Side-chain substitutions in a minibinder against Cas2

The target is bacterial Cas2, a CRISPR-associated endoribonuclease. Its binding site combines a largely hydrophobic patch of beta strands with an adjoining helical stretch, and charged residues lie along its edges.

The target sequence is: MRYEALRLLCFFDLPMESKDEKRIYRNFRKELISNGFEMLQFSVYYRTCPNRSFANKFYKKLKMSNLPAGNVRLLAVTEKQFSEMTLIIGGKTKQEEIVSDNKLVAI

The starting design, a 69-residue minibinder, is: SSEIYDLLYSYVKRNAKSGKEARAIVFSIYQEARSNGASSRMLSMILILYLEVAAEGDAEEEALEKENQ

Predicted structure:
Amino acid sequence: MRYEALRLLCFFDLPMESKDEKRIYRNFRKELISNGFEMLQFSVYYRTCPNRSFANKFYKKLKMSNLPAGNVRLLAVTEKQFSEMTLIIGGKTKQEEIVSDNKLVAI
Amino acid sequence: SSEIYDLLYSYVKRNAKSGKEARAIVFSIYQEARSNGASSRMLSMILILYLEVAAEGDAEEEALEKENQ
């Protein structure tokens, strides 16, 4: 059995037109950040997870959030799938990830 | 919407002969959509489509490897 780290992705589509909706959006974003998520692009956040059991804890936590409108999706993906997805997004996100992982690399 | 997602998924599955080709097709869809100014919502939907297609292809490859052991 192969041991593989996972990436937990959060895609959210929340309304942001009213003051209350903007506050809810900001609070949800803050909750993701406080749980170790980082921004990949607008409304797409990610974090590393050691295994699926660990990822399922966040799934249950975030799924129990009582958002009044919008959609939230959590996807656990392999490192391979994550890397391939970041290439689709373009060099900007891949470059940010490389810099983050290799901050000590001579540029 | 979910209707657009289903149409894109069906297009990819009908036109791809392999998981590798399916991923390439979704890559093209994403790049074209972005170059045409698609919304963040649309681009995110295409990313979710990519991840589903990639997971299906990886699972299929893994299953074939186990059968050949």

All structures and binding effects here come from computer modelling, and none is measured.

Binder helix 3 lays Leu47, Ile48 and Leu51 against a surface formed by target Phe11, Leu75, Val77, Met85 and Ile89, while helix 2 meets target Ile88 and Ile89. Around them, binder Arg23, Arg41 and Asp58 form salt bridges with target Glu84, Asp13 and Lys80, respectively. Each mutant is made from, and compared with, the best design so far, called the template.

The first mutant combines R34V and L51I. Binder Arg34, in helix 2, hydrogen-bonds to the backbone of target Ile89, and Leu51, in helix 3, rests against target Phe11, Val77 and Met85. The pair is predicted to render the binder far less potent, and no reliable pose emerges. Valine cannot make arginine's hydrogen bond, and isoleucine may fit the leucine site poorly, but this mutant cannot separate the two effects.

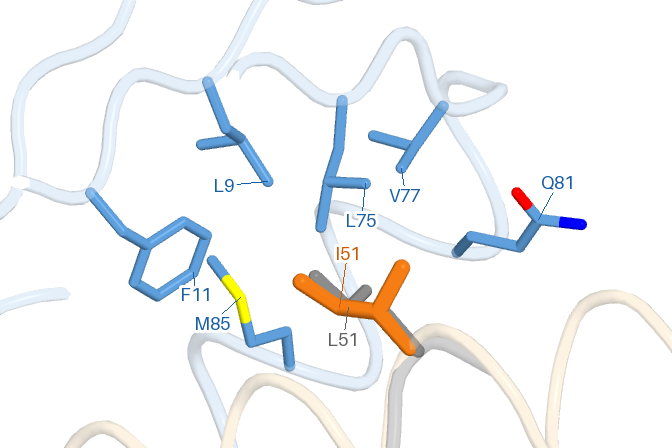
L51I overlaid on the template's pose, with the old side chain gray, the new one orange, and target residues including Phe11, Val77 and Met85 blue. Here and below, any dashes link polar atoms that lie close in one sampled model; a bond that most other predictions lack is treated as absent in the text.

Y50V replaces a helix 3 tyrosine that hydrogen-bonds to target Glu84 and lies against both Glu84 and Ile88. In this mutant, predicted binding is greatly diminished. The binder cannot be placed with confidence, probably because valine is too short to cover the surface beneath the ring.

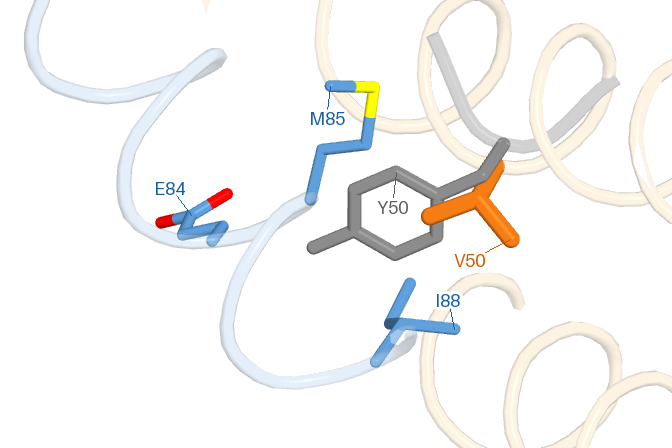
Y50V overlaid on the template's pose, with target Glu84, Met85 and Ile88.

E61L changes a glutamate farther along helix 3 that only grazes target Lys80. Checked in silico, it looks like a major downgrade, with no dependable bound structure. So slight a contact does not readily explain the loss, although a negative charge near that lysine may help at a distance.

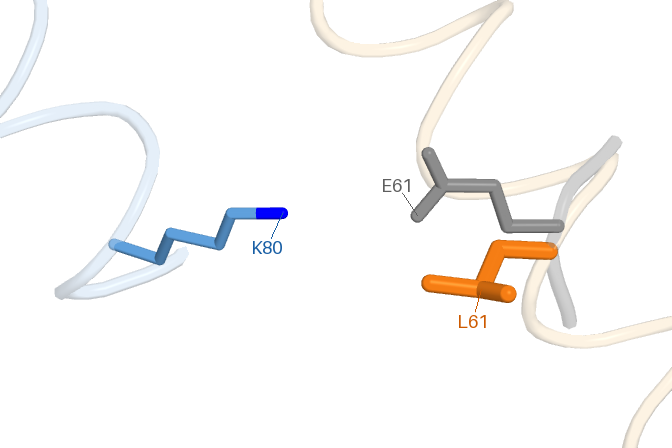
E61L overlaid on the template's pose, with target Lys80.

L47V shortens the helix 3 leucine that sits against target Phe11 and Ile89. The substitution is expected to render the binder much less potent, and the pose becomes uncertain. Valine branches close to the backbone and presumably cannot reach both partners as leucine does.

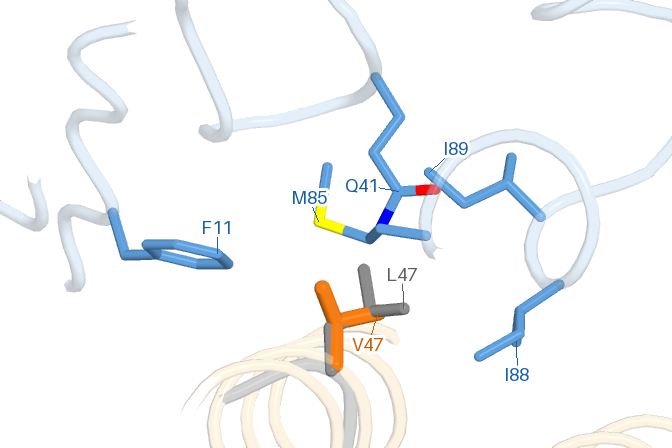
L47V overlaid on the template's pose, near target Phe11, Met85 and Ile89.

Y50F removes the hydroxyl through which binder Tyr50 bonds to target Glu84, leaving the ring that lies on Glu84 and Ile88. Modelled binding is greatly enhanced, and this mutant becomes the template. Phe50 keeps both packing contacts and adds target Met85. Read alongside Y50V, this suggests that the ring is the useful part, and that it settles into the nonpolar surface better without a hydroxyl to accommodate.

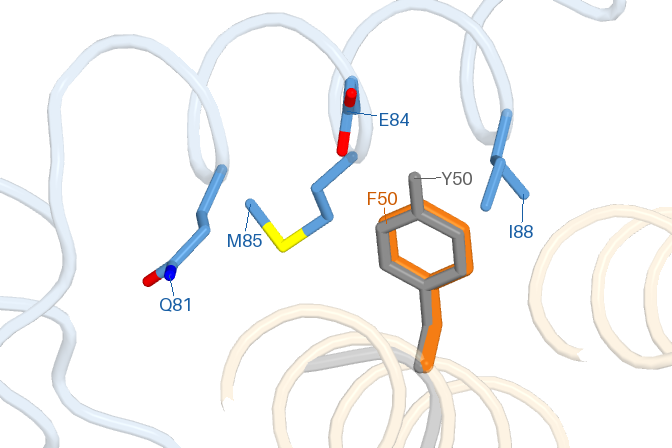
Y50F with target Gln81, Glu84, Met85 and Ile88.

A55P puts proline in place of a helix 3 alanine that lightly brushes target Gln81. In silico, this looks like a severe downgrade, and no trustworthy complex results. Proline lacks the backbone amide hydrogen that a helix uses, so it probably distorts the main binding helix.

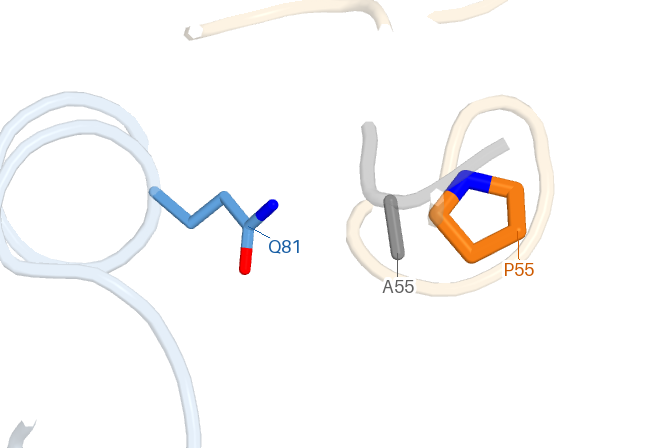
A55P overlaid on the template's pose, with target Gln81.

D58R reverses the charge of a helix 3 aspartate that pairs with target Lys80 and hydrogen-bonds to Gln81. It renders the binder far less potent in the prediction. The pose is too uncertain to assign new contacts, but trading attraction to Lys80 for repulsion is a likely cause.

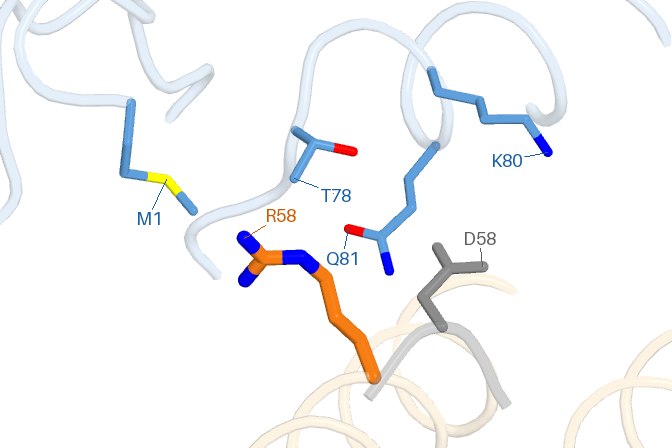
D58R with target Met1, Thr78, Lys80 and Gln81.

R34G removes the helix 2 side chain that bonds to the backbone of target Ile89. Computed binding is sharply diminished, and the mutant has no well-defined placement. With Arg34 changed alone, the position clearly matters to the model. The lost hydrogen bond may be responsible, as may glycine's tendency to loosen a helix.

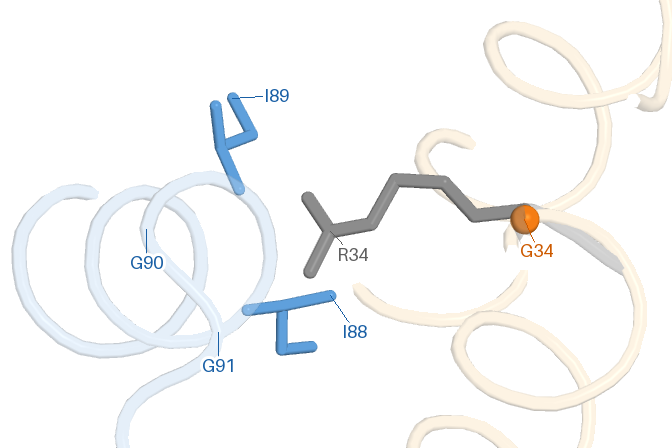
R34G overlaid on the template's pose, with target Ile88, Ile89, Gly90 and Gly91.

L47P exchanges the binder leucine on target Phe11 and Ile89 for proline. Checked computationally, it looks like a large downgrade and yields no credible pose. Like valine, proline probably leaves the leucine's space unfilled, and it may also bend helix 3.

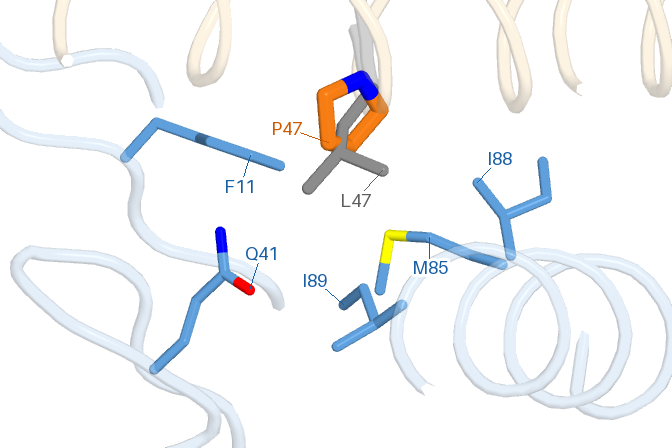
L47P overlaid on the template's pose, near target Phe11, Met85 and Ile89.

S44I places a branched hydrophobic residue where a small helix 3 serine touches target Phe11. This is predicted to render the binder much less potent. Ile44 retains Phe11 and reaches target Val44, but binder Arg41 stops packing against target Asp13. The added bulk may shift this end of the helix, so a new hydrophobic contact can come at a neighbor's expense.

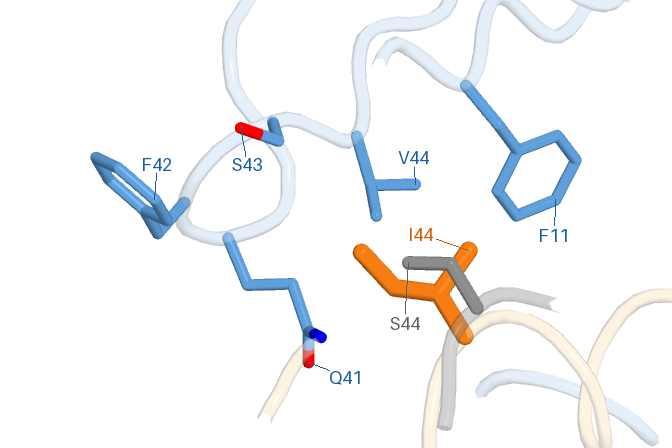
S44I with target Phe11, Gln41, Phe42, Ser43 and Val44.

R23K alters a helix 2 arginine that forms a salt bridge with target Glu84 while lying near the like-charged Lys80. Predicted binding is enhanced, and the template now carries R23K with Y50F. Lys23 has the same salt bridge and the same positive neighbor, while binder Gln31 gains a contact with target Gly91. The smaller charged group may let helix 2 settle differently, though the local contacts do not explain the gain.

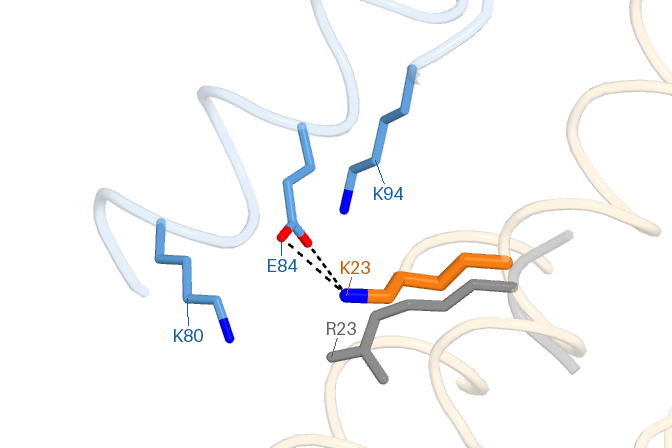
R23K with target Lys80, Glu84 and Lys94.

S44D introduces a negative charge at the binder serine beside target Phe11. In silico, it looks like a steep downgrade, leaving the binding arrangement unresolved. A carboxylate is costly to strip of water, and an aromatic neighbor probably offers little in return.

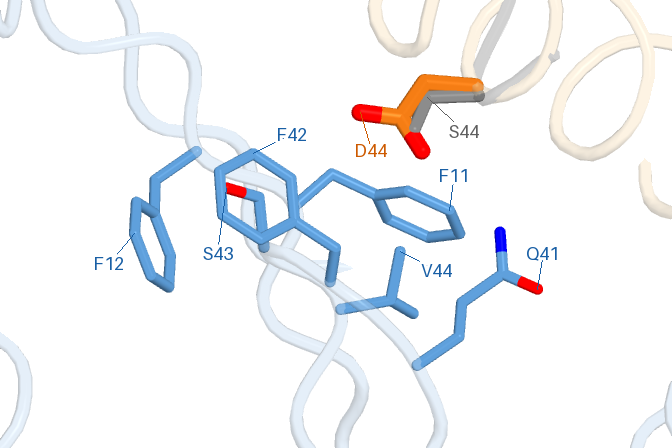
S44D overlaid on the template's pose, near target Phe11, Gln41 and Val44.

A55Q lengthens the binder alanine that just reaches target Gln81. It renders the binder neither more nor less potent in the model, so the template keeps alanine. Gln55 lies against target Gln81 and hydrogen-bonds to it and to the backbone of Ala76, while binder Gln31 loses target Gly91. The position evidently has room, but the new bonds may only offset that loss and the cost of displacing water.

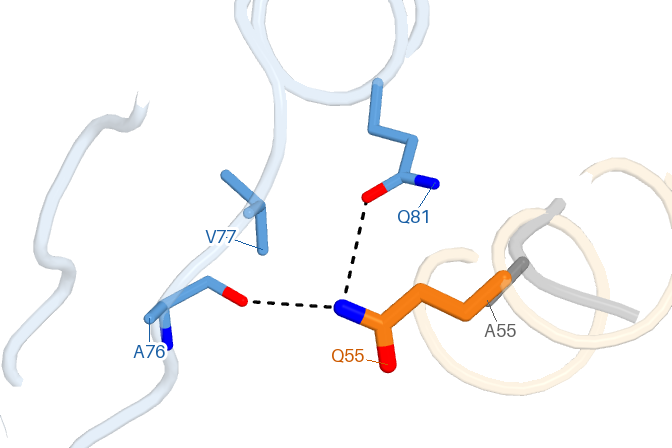
A55Q with target Ala76, Val77 and Gln81.

K23Y puts an aromatic ring in place of the binder lysine that pairs with target Glu84 near Lys80. Expected binding is strongly diminished, with no convincing pose. Arginine and lysine both supply a salt bridge that tyrosine cannot, which suggests that positive charge here is worth having despite the nearby target lysine.

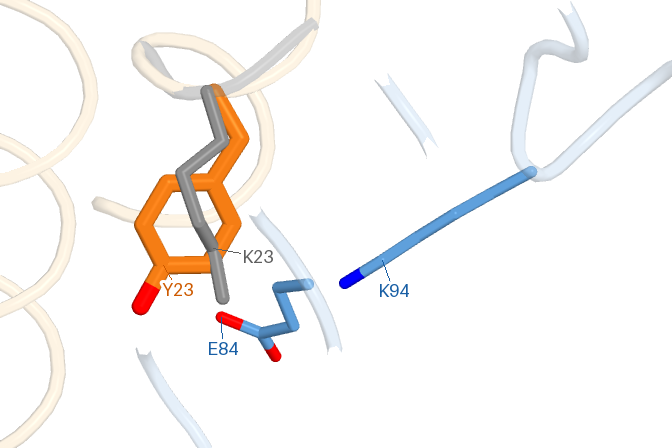
K23Y overlaid on the template's pose, with target Glu84 and Lys94.

A54T enlarges a helix 3 alanine in marginal contact with target Gln81 and Glu84. Checked in silico, it looks like a substantial downgrade. Thr54 presses against target Gln81, which gains a hydrogen bond to the backbone of binder Leu51 but loses the one to Asp58. Binder Ile48 also parts from target Leu75. The branched side chain seems to disturb a close fit that alanine permits.

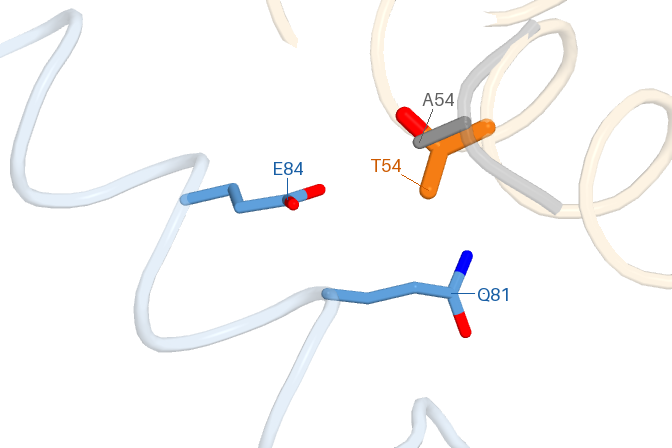
A54T with target Gln81 and Glu84.

S40F replaces a serine early in helix 3 that rests on Phe42 in a target loop. The substitution is predicted to render the binder less potent. Phe40 still touches that residue, and binder Leu51 gains target Leu9. These contacts do not account for the decline.

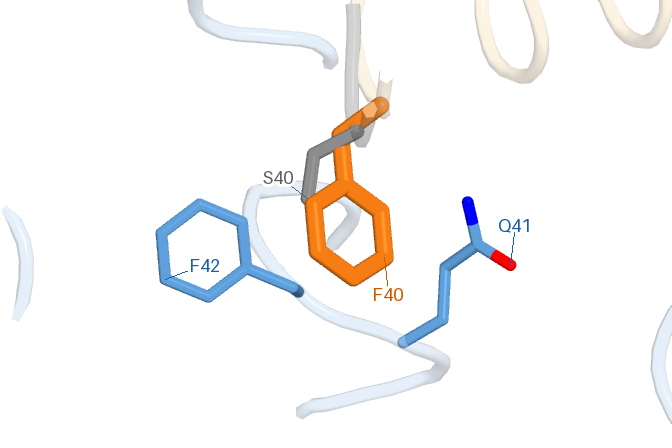
S40F with target Gln41 and Phe42.

L47F sets a larger residue at the binder leucine that meets target Phe11 and Ile89. In this mutant, modelled binding is greatly diminished and the docking is unreliable. The ring may crowd the site. Since valine and proline also fare badly, the position appears to need leucine's particular shape.

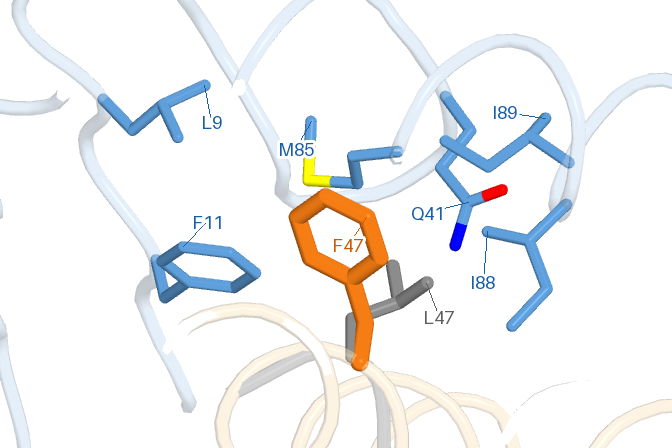
L47F overlaid on the template's pose, near target Leu9, Phe11 and Ile89.

F27A and S44N are made together. Binder Phe27, in helix 2, lies across target Ile88, Lys92 and Thr93, and binder Ser44 touches target Phe11. Checked in silico, the pair looks like an upgrade, and both are kept. Ala27 retains only Ile88, while Asn44 stays on Phe11 and adds a hydrogen bond to target Gln41. Binder Gln31 and Ile48 lose contact with target Gly91 and Arg73, respectively. Asparagine may suit position 44 because it is polar, unlike isoleucine, and neutral, unlike aspartate, but neither substitution can be credited alone.

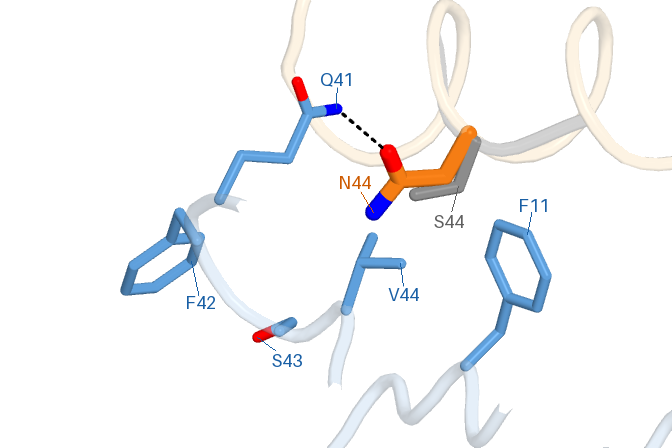
S44N with target Phe11, Gln41, Phe42, Ser43 and Val44.

This mutant is the best design overall, carrying R23K, F27A, S44N and Y50F. It is predicted to bind far better than the starting design, and its interface is modelled with confidence.

Its sequence is: SSEIYDLLYSYVKRNAKSGKEAKAIVASIYQEARSNGASSRMLNMILILFLEVAAEGDAEEEALEKENQ

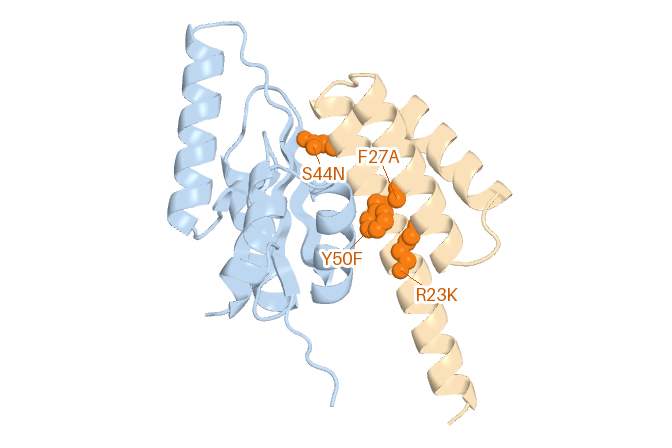
The whole final complex, with the target pale blue, the binder pale orange, and side chains that differ from the start as orange spheres.

The predictions favor a binder whose helix 3 presents a closely fitted hydrophobic face. Leu47, Ile48 and Leu51 gather around target Phe11, with leucine preferred at 47 over every alternative tried. Position 50 does best with phenylalanine, whose plain ring covers target Glu84, Met85 and Ile88. On helix 2, Tyr30 rests on target Ile88, while Gln31 and Arg34 hydrogen-bond to the target backbone at Ile88 and Ile89. Alanine suffices at binder position 27, at least alongside Asn44.

Around this core, the favored design has complementary charges: binder Lys23 faces target Glu84, Arg41 faces Asp13, Asp58 faces Lys80, and Glu62 faces Arg2. The predictions also favor keeping binder Glu61, a modest neutral polar side chain at 44, and small residues at 40 and 54, while 55 accepts alanine or glutamine. They argue against proline in helix 3, removing Arg34, losing or reversing the charges at 23 and 58, and adding bulk merely to make another contact.